Nanobody variants against a Ligilactobacillus endo-1,4-beta-xylanase

The target is endo-1,4-beta-xylanase from Ligilactobacillus: MQYLKEKIKTSYEDAELTGYVLDNSPEIDENRVRPAVIICPGGGYKMVSEREGEPIAVKLLGMGAQAFVLNYSCMPVHHPAQLAQLATAVKMVRDNAAQWHVDPNKIIVMGTSAGGHLAGMLATMWNSQTIKDLGFDPEDVKPNGLIMGYSVVTADQQFGHQGSFDHLLGEDATPEEREKLSLQKHVSKDTPMAFIWTTTEDTTVPMENSLMMVEALRKNGVNFEFHVFPHGQHGHSLATKETANKDAQIVPTLQVWPELLETWLHENF

The starting nanobody, numbered sequentially rather than by an antibody scheme, is: QLQLVESGGGLVQAGGSMRLSCAASRNLGIGSMGWHRQAPGKQRELVAVIDDKGINYADSVKGRFTISRDNTKNTVYLQMNSLKVEDTAVYYCAAYDFITIIRYWGQGTQVTVSS

Predicted starting complex, target first:
């Protein structure tokens, strides 16, 4: 396995991409190519959570994917820096696909909480004027799949996680300015297929965020798999001792979500 | 790209008036323009914003400040009346392009209100 630390250079702030890249075995398959998953950890656009980074990357390696963790910029660095960083990361993985044993047509963006908002931004906006004005060729930064766990989706005043938008846009951003980054409003027929999960108990990022996303995907004819679990507060990650910093984050009924993701990944990628 | 060129600012006595201007390098089309300010040691705050739906003022400036725009010049103005020492700050022009979903900032202009 290669452990990589790549600098993500942008015209905004720089970021770092941590790569977990499996080697090929001549005994098994010397020419294997794998899907790649770029993980955007949560943390409210205030910090990048370690609980939602490497532990999830290690799970993805076990599923047969190359895994990358984007250490993207947070407050006081504002939008569009994070989007530019993720777009650059997708382009980097695509450009290095041969060296990293990646299928360049199987690059998936993934995120949890606010990181899900970042992943969803690129997935819904990869071919938008936003991306073109940031200086990207859309085809270079196109994600082929989207994974969202208990994600921030809407910026509306009722269900939106306003703290994430405070950090992303500045506390002085108006409700209307925030609403321009409501992901459900950017879903189109060109949005990639998605795997989404949430819990009914999440009071930090209410499940309505995921419901709005799924409804938008359905309306636009985009395939998705959607799981709603009855238990678990916000930020459960793997819901095991591996990611828990308090007992309430160990939630047995949630621990199945990586197995569900593995099936989805193998069926579609 | 969108560039914002601010003009105005400077020193004024308390109770006085001042007008700031901000010209955008292109027509924004669908978007907002406005003013924010940052006093020494404080967070940047909204002062006023104007878009197609209307105008919004911070409570601290209501009745004293007026935002307006001239769409033919891609310019927004801030008329500041009854100035107080507490209005001393760097004033930043902002534009938010609703098509590209990118927010642009001017370089800022100092407003100093002396007692």
């Amino acid at each position: 396995m290669q452990y990589l630390k790549e600098k993500i250079k942008t015209s905004y702030e720089d970021a770092e991409l941590t790569g977990y890249v499996l080697d090929n075995s001549p005994e098994i398959d010397e020419n294997r190519v794998r899907p790649a998953v770029i993980i955007c950890p949560g943390g409210g656009y205030k910090m990048v959570s370690e609980r939602e980074g490497e532990p999830i990357a290690v799970k993805l390696l076990g599923m047969g994917a190359q895994a990358f963790v984007l250490n993207y910029s947070c407050m006081p660095v504002h939008h569009p820096a994070q989007l530019a960083q993720l777009a650059t990361a997708v382009k980097m993985v695509r450009d290095n696909a041969a060296q990293w044993h990646v299928d360049p047509n199987k690059i998936i963006v993934m995120g949890t909480s606010a990181g899900g908002h970042l992943a969803g931004m690129l997935a819904t906006m990869w071919n938008s004027q936003t991306i073109k004005d940031l200086g990207f060729d859309p085809e270079d930064v196109k994600p082929n799949g989207l994974i969202m766990g208990y994600s921030v989706v809407t910026a509306d005043q009722q269900f939106g996680h306003q703290g994430s938008f405070d950090h992303l846009l500045g506390e002085d951003a108006t409700p209307e300015e925030r609403e321009k980054l409501s992901l459900q409003k950017h879903v189109s027929k060109d949005t990639p297929m998605a795997f989404i999960w949430t819990t009914t108990e999440d009071t930090t990022v209410p499940m309505e965020n995921s419901l709005m996303m799924v409804e938008a995907l359905r309306k636009n004819g985009v395939n998705f798999e959607f799981h709603v679990f009855p238990h678990g507060q916000h930020g459960h990650s793997l819901a095991t001792k591996e990611t828990a910093n308090k007992d309430a984050q160990i939630v047995p009924t949630l621990q199945v979500w990586p197995e569900l993701l593995e099936t989805w990944l193998h069926e579609n990628f | 790209q969108l560039q914002l060129v601010e003009s105005g600012g400077g020193l004024v006595q308390a109770g006085g008036s001042m007008r700031l201007s901000c010209a955008a390098s292109r027509n924004l089309g669908i978007g907002s323009m406005g003013w924010h300010r940052q006093a020494p040691g404080k967070q940047r705050e909204l002062v006023a914003v104007i878009d197609d739906k209307g105008i919004n003022y911070a409570d601290s400036v209501k009745g004293r400040f007026t935002i307006s725009r001239d769409n033919t010049k891609n310019t927004v103005y801030l008329q500041m009346n009854s100035l107080k020492v507490e209005d001393t700050a760097v004033y930043y022009c902002a534009a938010y392009d609703f098509i590209t979903i990118i927010r642009y900032w001017g370089q800022g202009t100092q407003v100093t209100v002396s007692s």

All structures and binding outcomes here are computed predictions, not measurements.

Trial 1 makes T100V+I101L in the binder's CDR3, and the predicted verdict is improved binding. Both positions keep their backbone hydrogen bonds, to target T130 and H79 respectively. V100 still rests against target D133 but no longer Q129, L101 stays against target K180 and L181, and binder R103 gains a salt bridge to target D172. The new side chains may fit better, though neither change is isolated. This variant becomes the current lead.

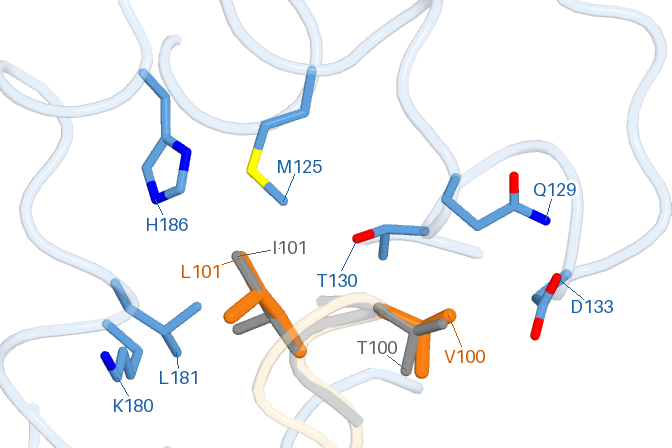
T100V+I101L near target T130, D133, K180 and L181, with old side chains gray, new ones orange and target residues blue. Only one of the repeated predictions is pictured each time, with dashes for its possible hydrogen bonds; the text follows the consensus of the predictions, so the two can differ.

Following I99G+Y104H in trial 2, predicted binding is greatly reduced. In the current lead, I99 only grazes target Q129 and T130, and Y104 only grazes target D133, yet the variant cannot be placed reliably. Such light contacts do not explain the loss, although glycine may loosen CDR3.

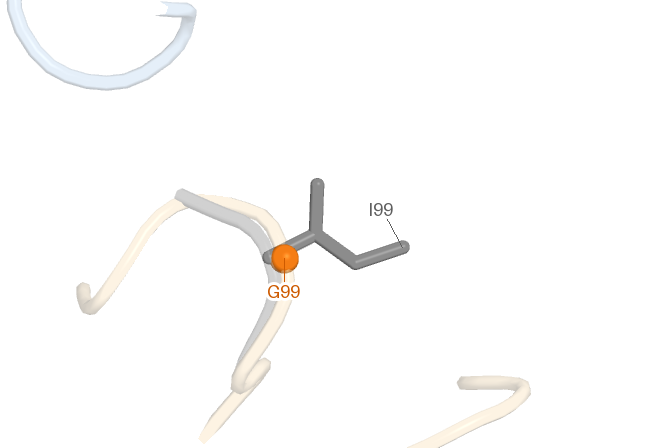
I99G, with no target residue near enough to draw.

With V100T+I102Y in trial 3, recognition of the target is expected to deteriorate sharply. Binder V100 lies against target D133 and I102 against target P80 and L134, and no dependable complex emerges once they are replaced. Threonine was accommodated in the starting design, so tyrosine may be too bulky for that hydrophobic patch.

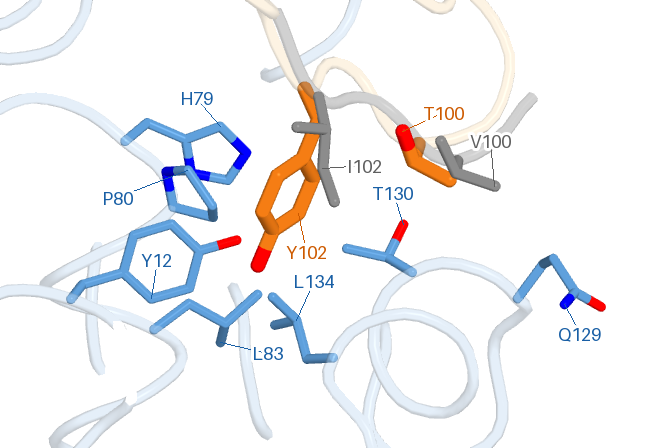
V100T+I102Y overlaid on the lead's pose, near target P80, T130 and L134.

In trial 4, the modeled effect of D51Y+Y96N on binding is strongly detrimental. Replacing D51 in CDR2 removes a charge close to the similarly acidic target E176. However, Y96 in CDR3 lies against target E177 and K180 and hydrogen bonds to the E177 backbone. The variant has no settled placement, perhaps because losing that ring outweighs any relief of repulsion.

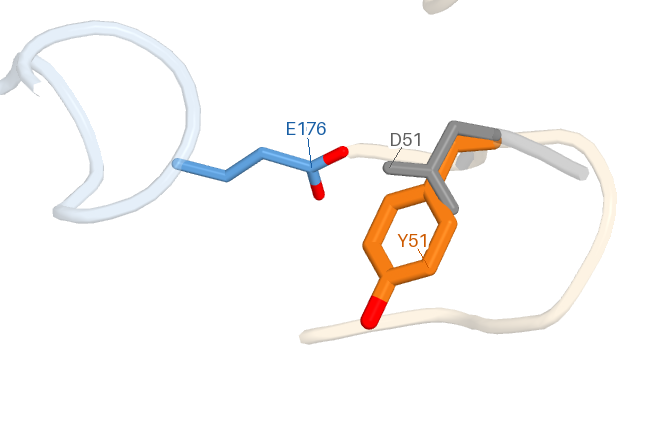
D51Y overlaid on the lead's pose, beside target E176.

For V100N+R103F in trial 5, the predicted verdict is much weaker binding. Binder R103 forms salt bridges with target D172 and E177, hydrogen bonds to the L169 backbone and touches A173. Phenylalanine cannot supply those polar interactions, while asparagine replaces the nonpolar V100 beside target D133. No reliable pose results.

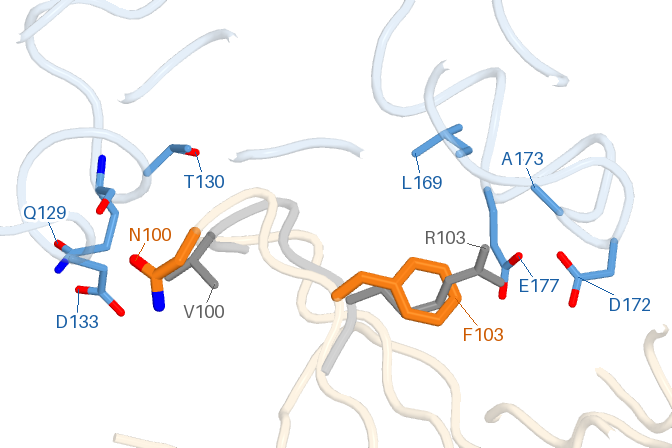
V100N+R103F overlaid on the lead's pose, near target D133, L169, D172 and E177.

Following V100L+R103H in trial 6, computed binding falls steeply, and the binder's position becomes uncertain. Leucine may crowd the place valine occupies by target T130 and D133. Histidine, shorter than arginine and mostly neutral, is unlikely to keep the salt bridges to target D172 and E177.

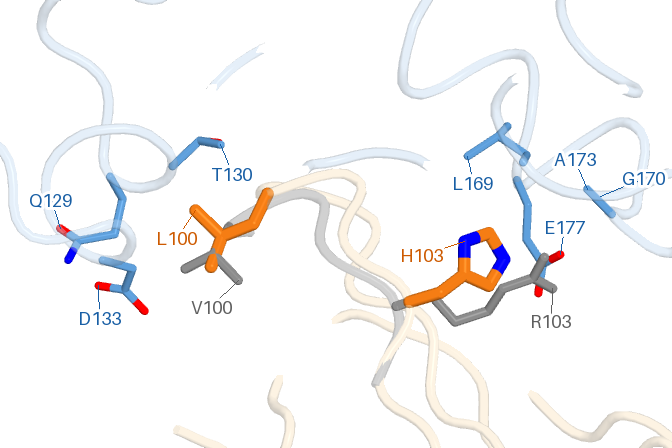
V100L+R103H overlaid on the lead's pose, near target T130, D133, L169 and E177.

When trial 7 makes L101S+R103H, recognition is predicted to deteriorate severely. Serine is probably too small and polar to replace leucine against target L181 and K180, and the arginine facing the target's acidic patch is again removed. The model finds no convincing arrangement.

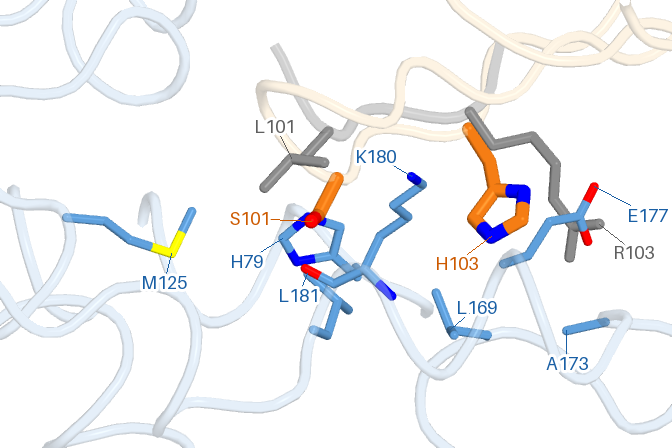
L101S+R103H overlaid on the lead's pose, near target H79, E177, K180 and L181.

The predicted effect of R103I+Y104D in trial 8 is highly unfavorable, leaving no trustworthy complex. Isoleucine cannot pair with target D172 or E177, and aspartate adds negative charge where tyrosine brushed target D133. Every replacement of binder R103 fares badly, which suggests that it matters, although each comes with a second change.

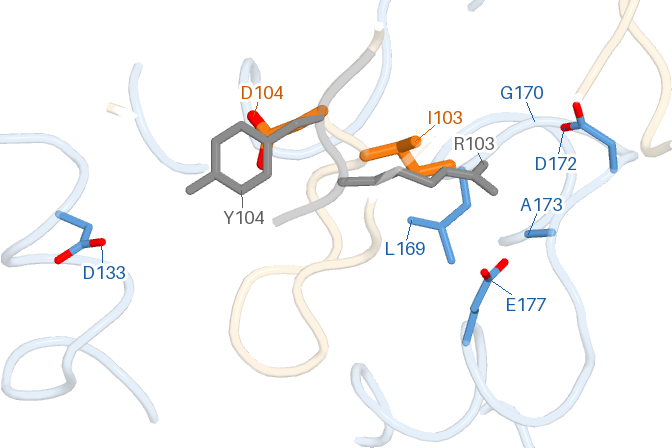
R103I+Y104D overlaid on the lead's pose, near target D133, D172 and E177.

For F98Y+V100T in trial 9, the computed verdict is far poorer binding. Binder F98 sits against target E176 and K180, and V100 against target D133, whereas the variant has no well-defined pose. Each change introduces a hydroxyl that may be costly to bury, but the contacts do not explain so large a loss.

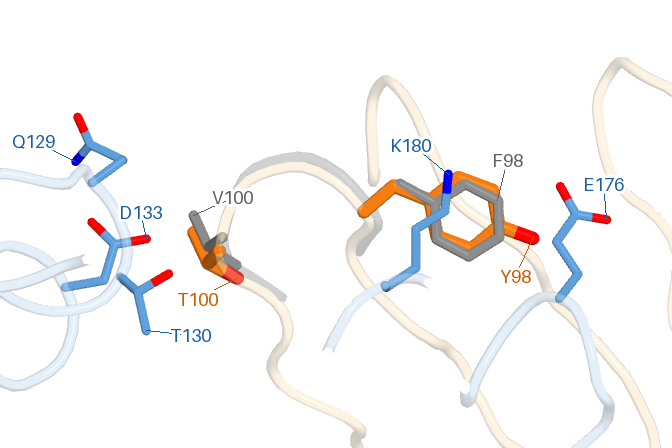
F98Y+V100T near target T130, D133, E176 and K180.

Following V100L+Y104N in trial 10, modeled binding is much reduced, and no placement is dependable. Leucine enlarges the side chain against target D133, while asparagine removes a ring that skims the same residue. Crowding or lost support for the loop could be responsible.

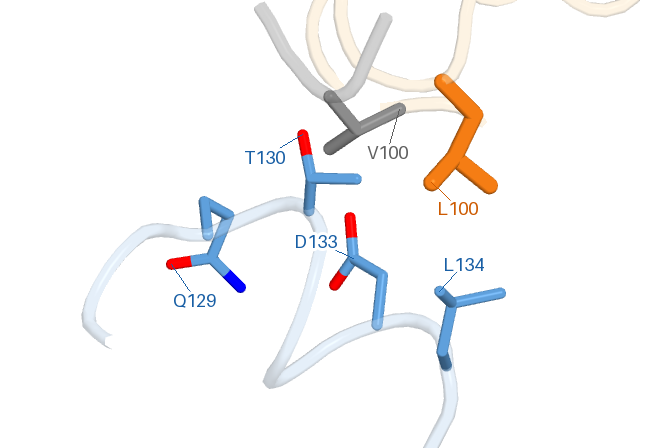
V100L near target Q129, T130, D133 and L134.

With V49K+V100T in trial 11, recognition is expected to deteriorate. V49 in CDR2 lightly touches target T174, whereas K49 makes no lasting contact. The binder shifts, so that T100 rests on target T130 and its backbone bonds to target H79. Binder R26 gains a salt bridge to target D133 and binder Y96 a hydrogen bond to target E177, but binder D97 approaches the like charge of D133. Framework residues H36 and R44 also lose their hold on target D172, and the losses appear to outweigh the gains.

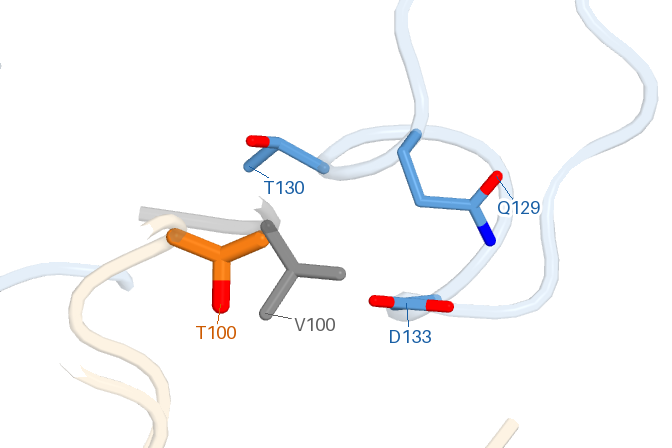
V100T near target Q129, T130 and D133.

In trial 12, the computed effect of Y96G+I99A on binding is severely detrimental. Glycine removes the ring lying against target E177 and K180, and alanine trims a marginal contact with target Q129 and T130. The variant cannot be positioned with confidence, consistent with a need for a ring at binder position 96.

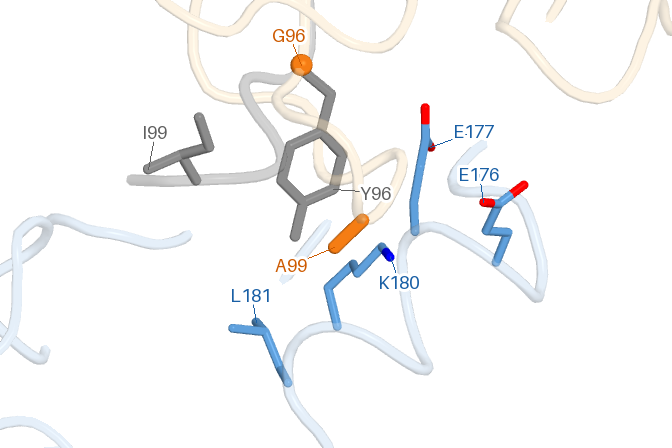
Y96G+I99A overlaid on the lead's pose, near target E176, E177, K180 and L181.

For Y96F+D97S in trial 13, the predicted verdict is greatly improved binding. F96 stays against target E177 and K180 while giving up the hydrogen bond to the E177 backbone, so that bond appears dispensable. Binder position 97 has no persistent target contact before or after. The contacts do not explain the gain, although shedding a negative charge may suit this acidic surface. Both changes are carried into the current lead.

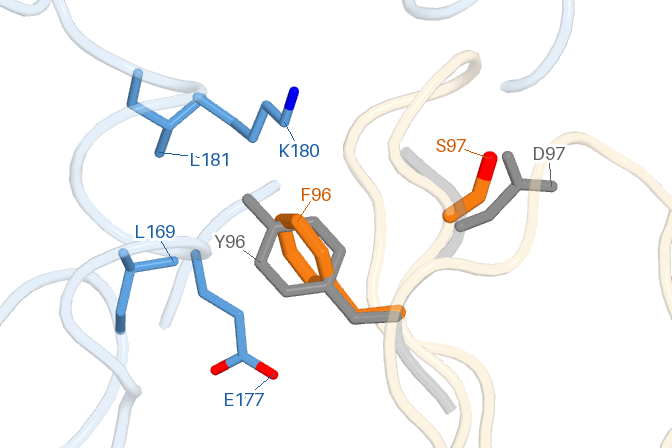
Y96F+D97S near target L169, E177, K180 and L181.

Following F96I+Y104K in trial 14, predicted binding drops sharply. In the current lead, F96 covers target E177 and K180, and Y104 now hydrogen bonds to target D133. The variant yields no credible pose. Branched isoleucine may substitute poorly for a flat ring, and lysine's possible attraction to D133 does not rescue the pair.

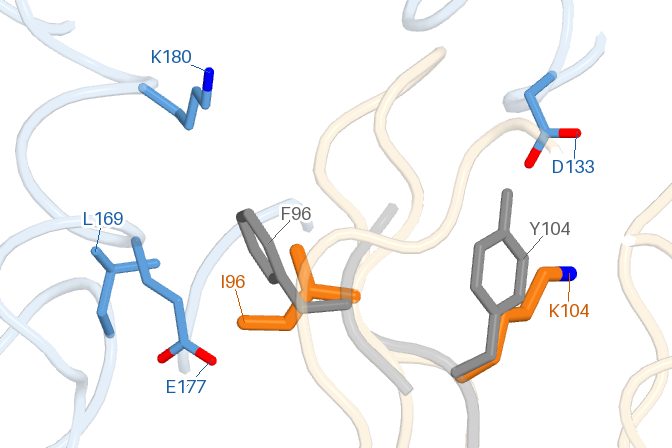
F96I+Y104K overlaid on the lead's pose, near target D133, E177 and K180.

When trial 15 makes S32T+F96Y, recognition is expected to deteriorate greatly, with no reliable complex. Binder S32 in CDR1 hydrogen bonds to target E177, which binder F96 also touches. Earlier leads accommodated Y96, so the added methyl at position 32, alone or with the restored hydroxyl, may crowd this shared site.

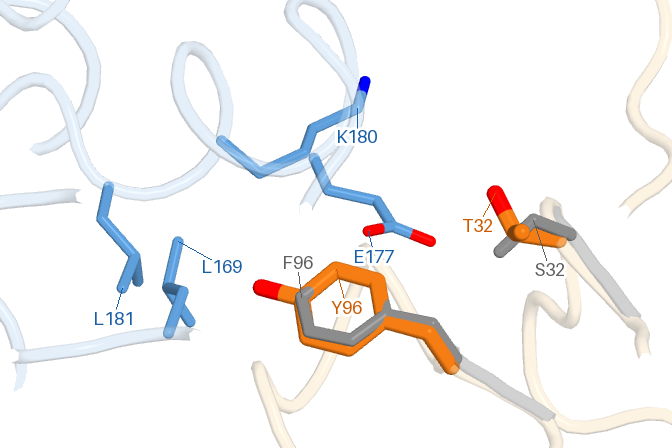
S32T+F96Y overlaid on the lead's pose, near target L169, E177, K180 and L181.

The best design overall is the trial 13 variant, carrying Y96F+D97S+T100V+I101L: QLQLVESGGGLVQAGGSMRLSCAASRNLGIGSMGWHRQAPGKQRELVAVIDDKGINYADSVKGRFTISRDNTKNTVYLQMNSLKVEDTAVYYCAAFSFIVLIRYWGQGTQVTVSS

It is predicted to bind far better than the starting nanobody, with moderate confidence in the modeled interface.

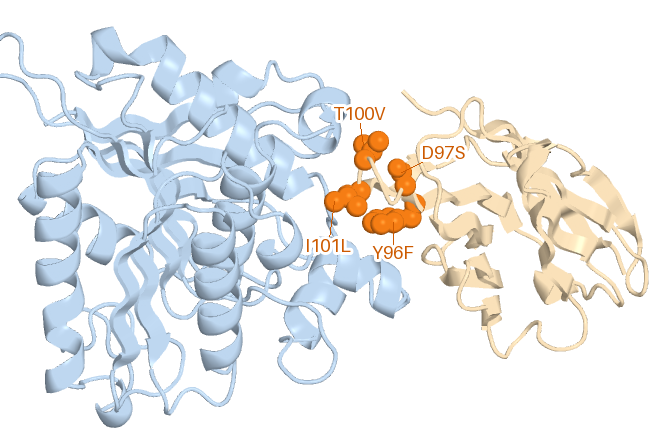
The final complex, with the target pale blue, the binder pale orange and side chains that differ from the start as orange spheres.

Against this target, the predictions favor a largely nonpolar CDR3 with a few polar anchors. Binder F96 and F98 lay aromatic rings over target E176, E177 and K180. The aliphatic V100, L101 and I102 cover target P80, M125, D133, L134 and L181, with backbone hydrogen bonds from the first two to target T130 and H79. Binder R103 offers a positive charge and S32 a small hydrogen-bonding side chain to target E177, while binder Y104 bonds to target D133. A neutral serine at position 97 accompanies the best result.

The predictions disfavor losing the ring at binder position 96 or 104, replacing R103, shrinking I99 or L101, enlarging V100 or I102, and adding a hydroxyl at 98 or 100. Binder D51 and D52 remain near the like-charged target E176, but no trial shows a benefit from replacing them. Because every trial pairs two changes, these preferences at single positions remain inferences.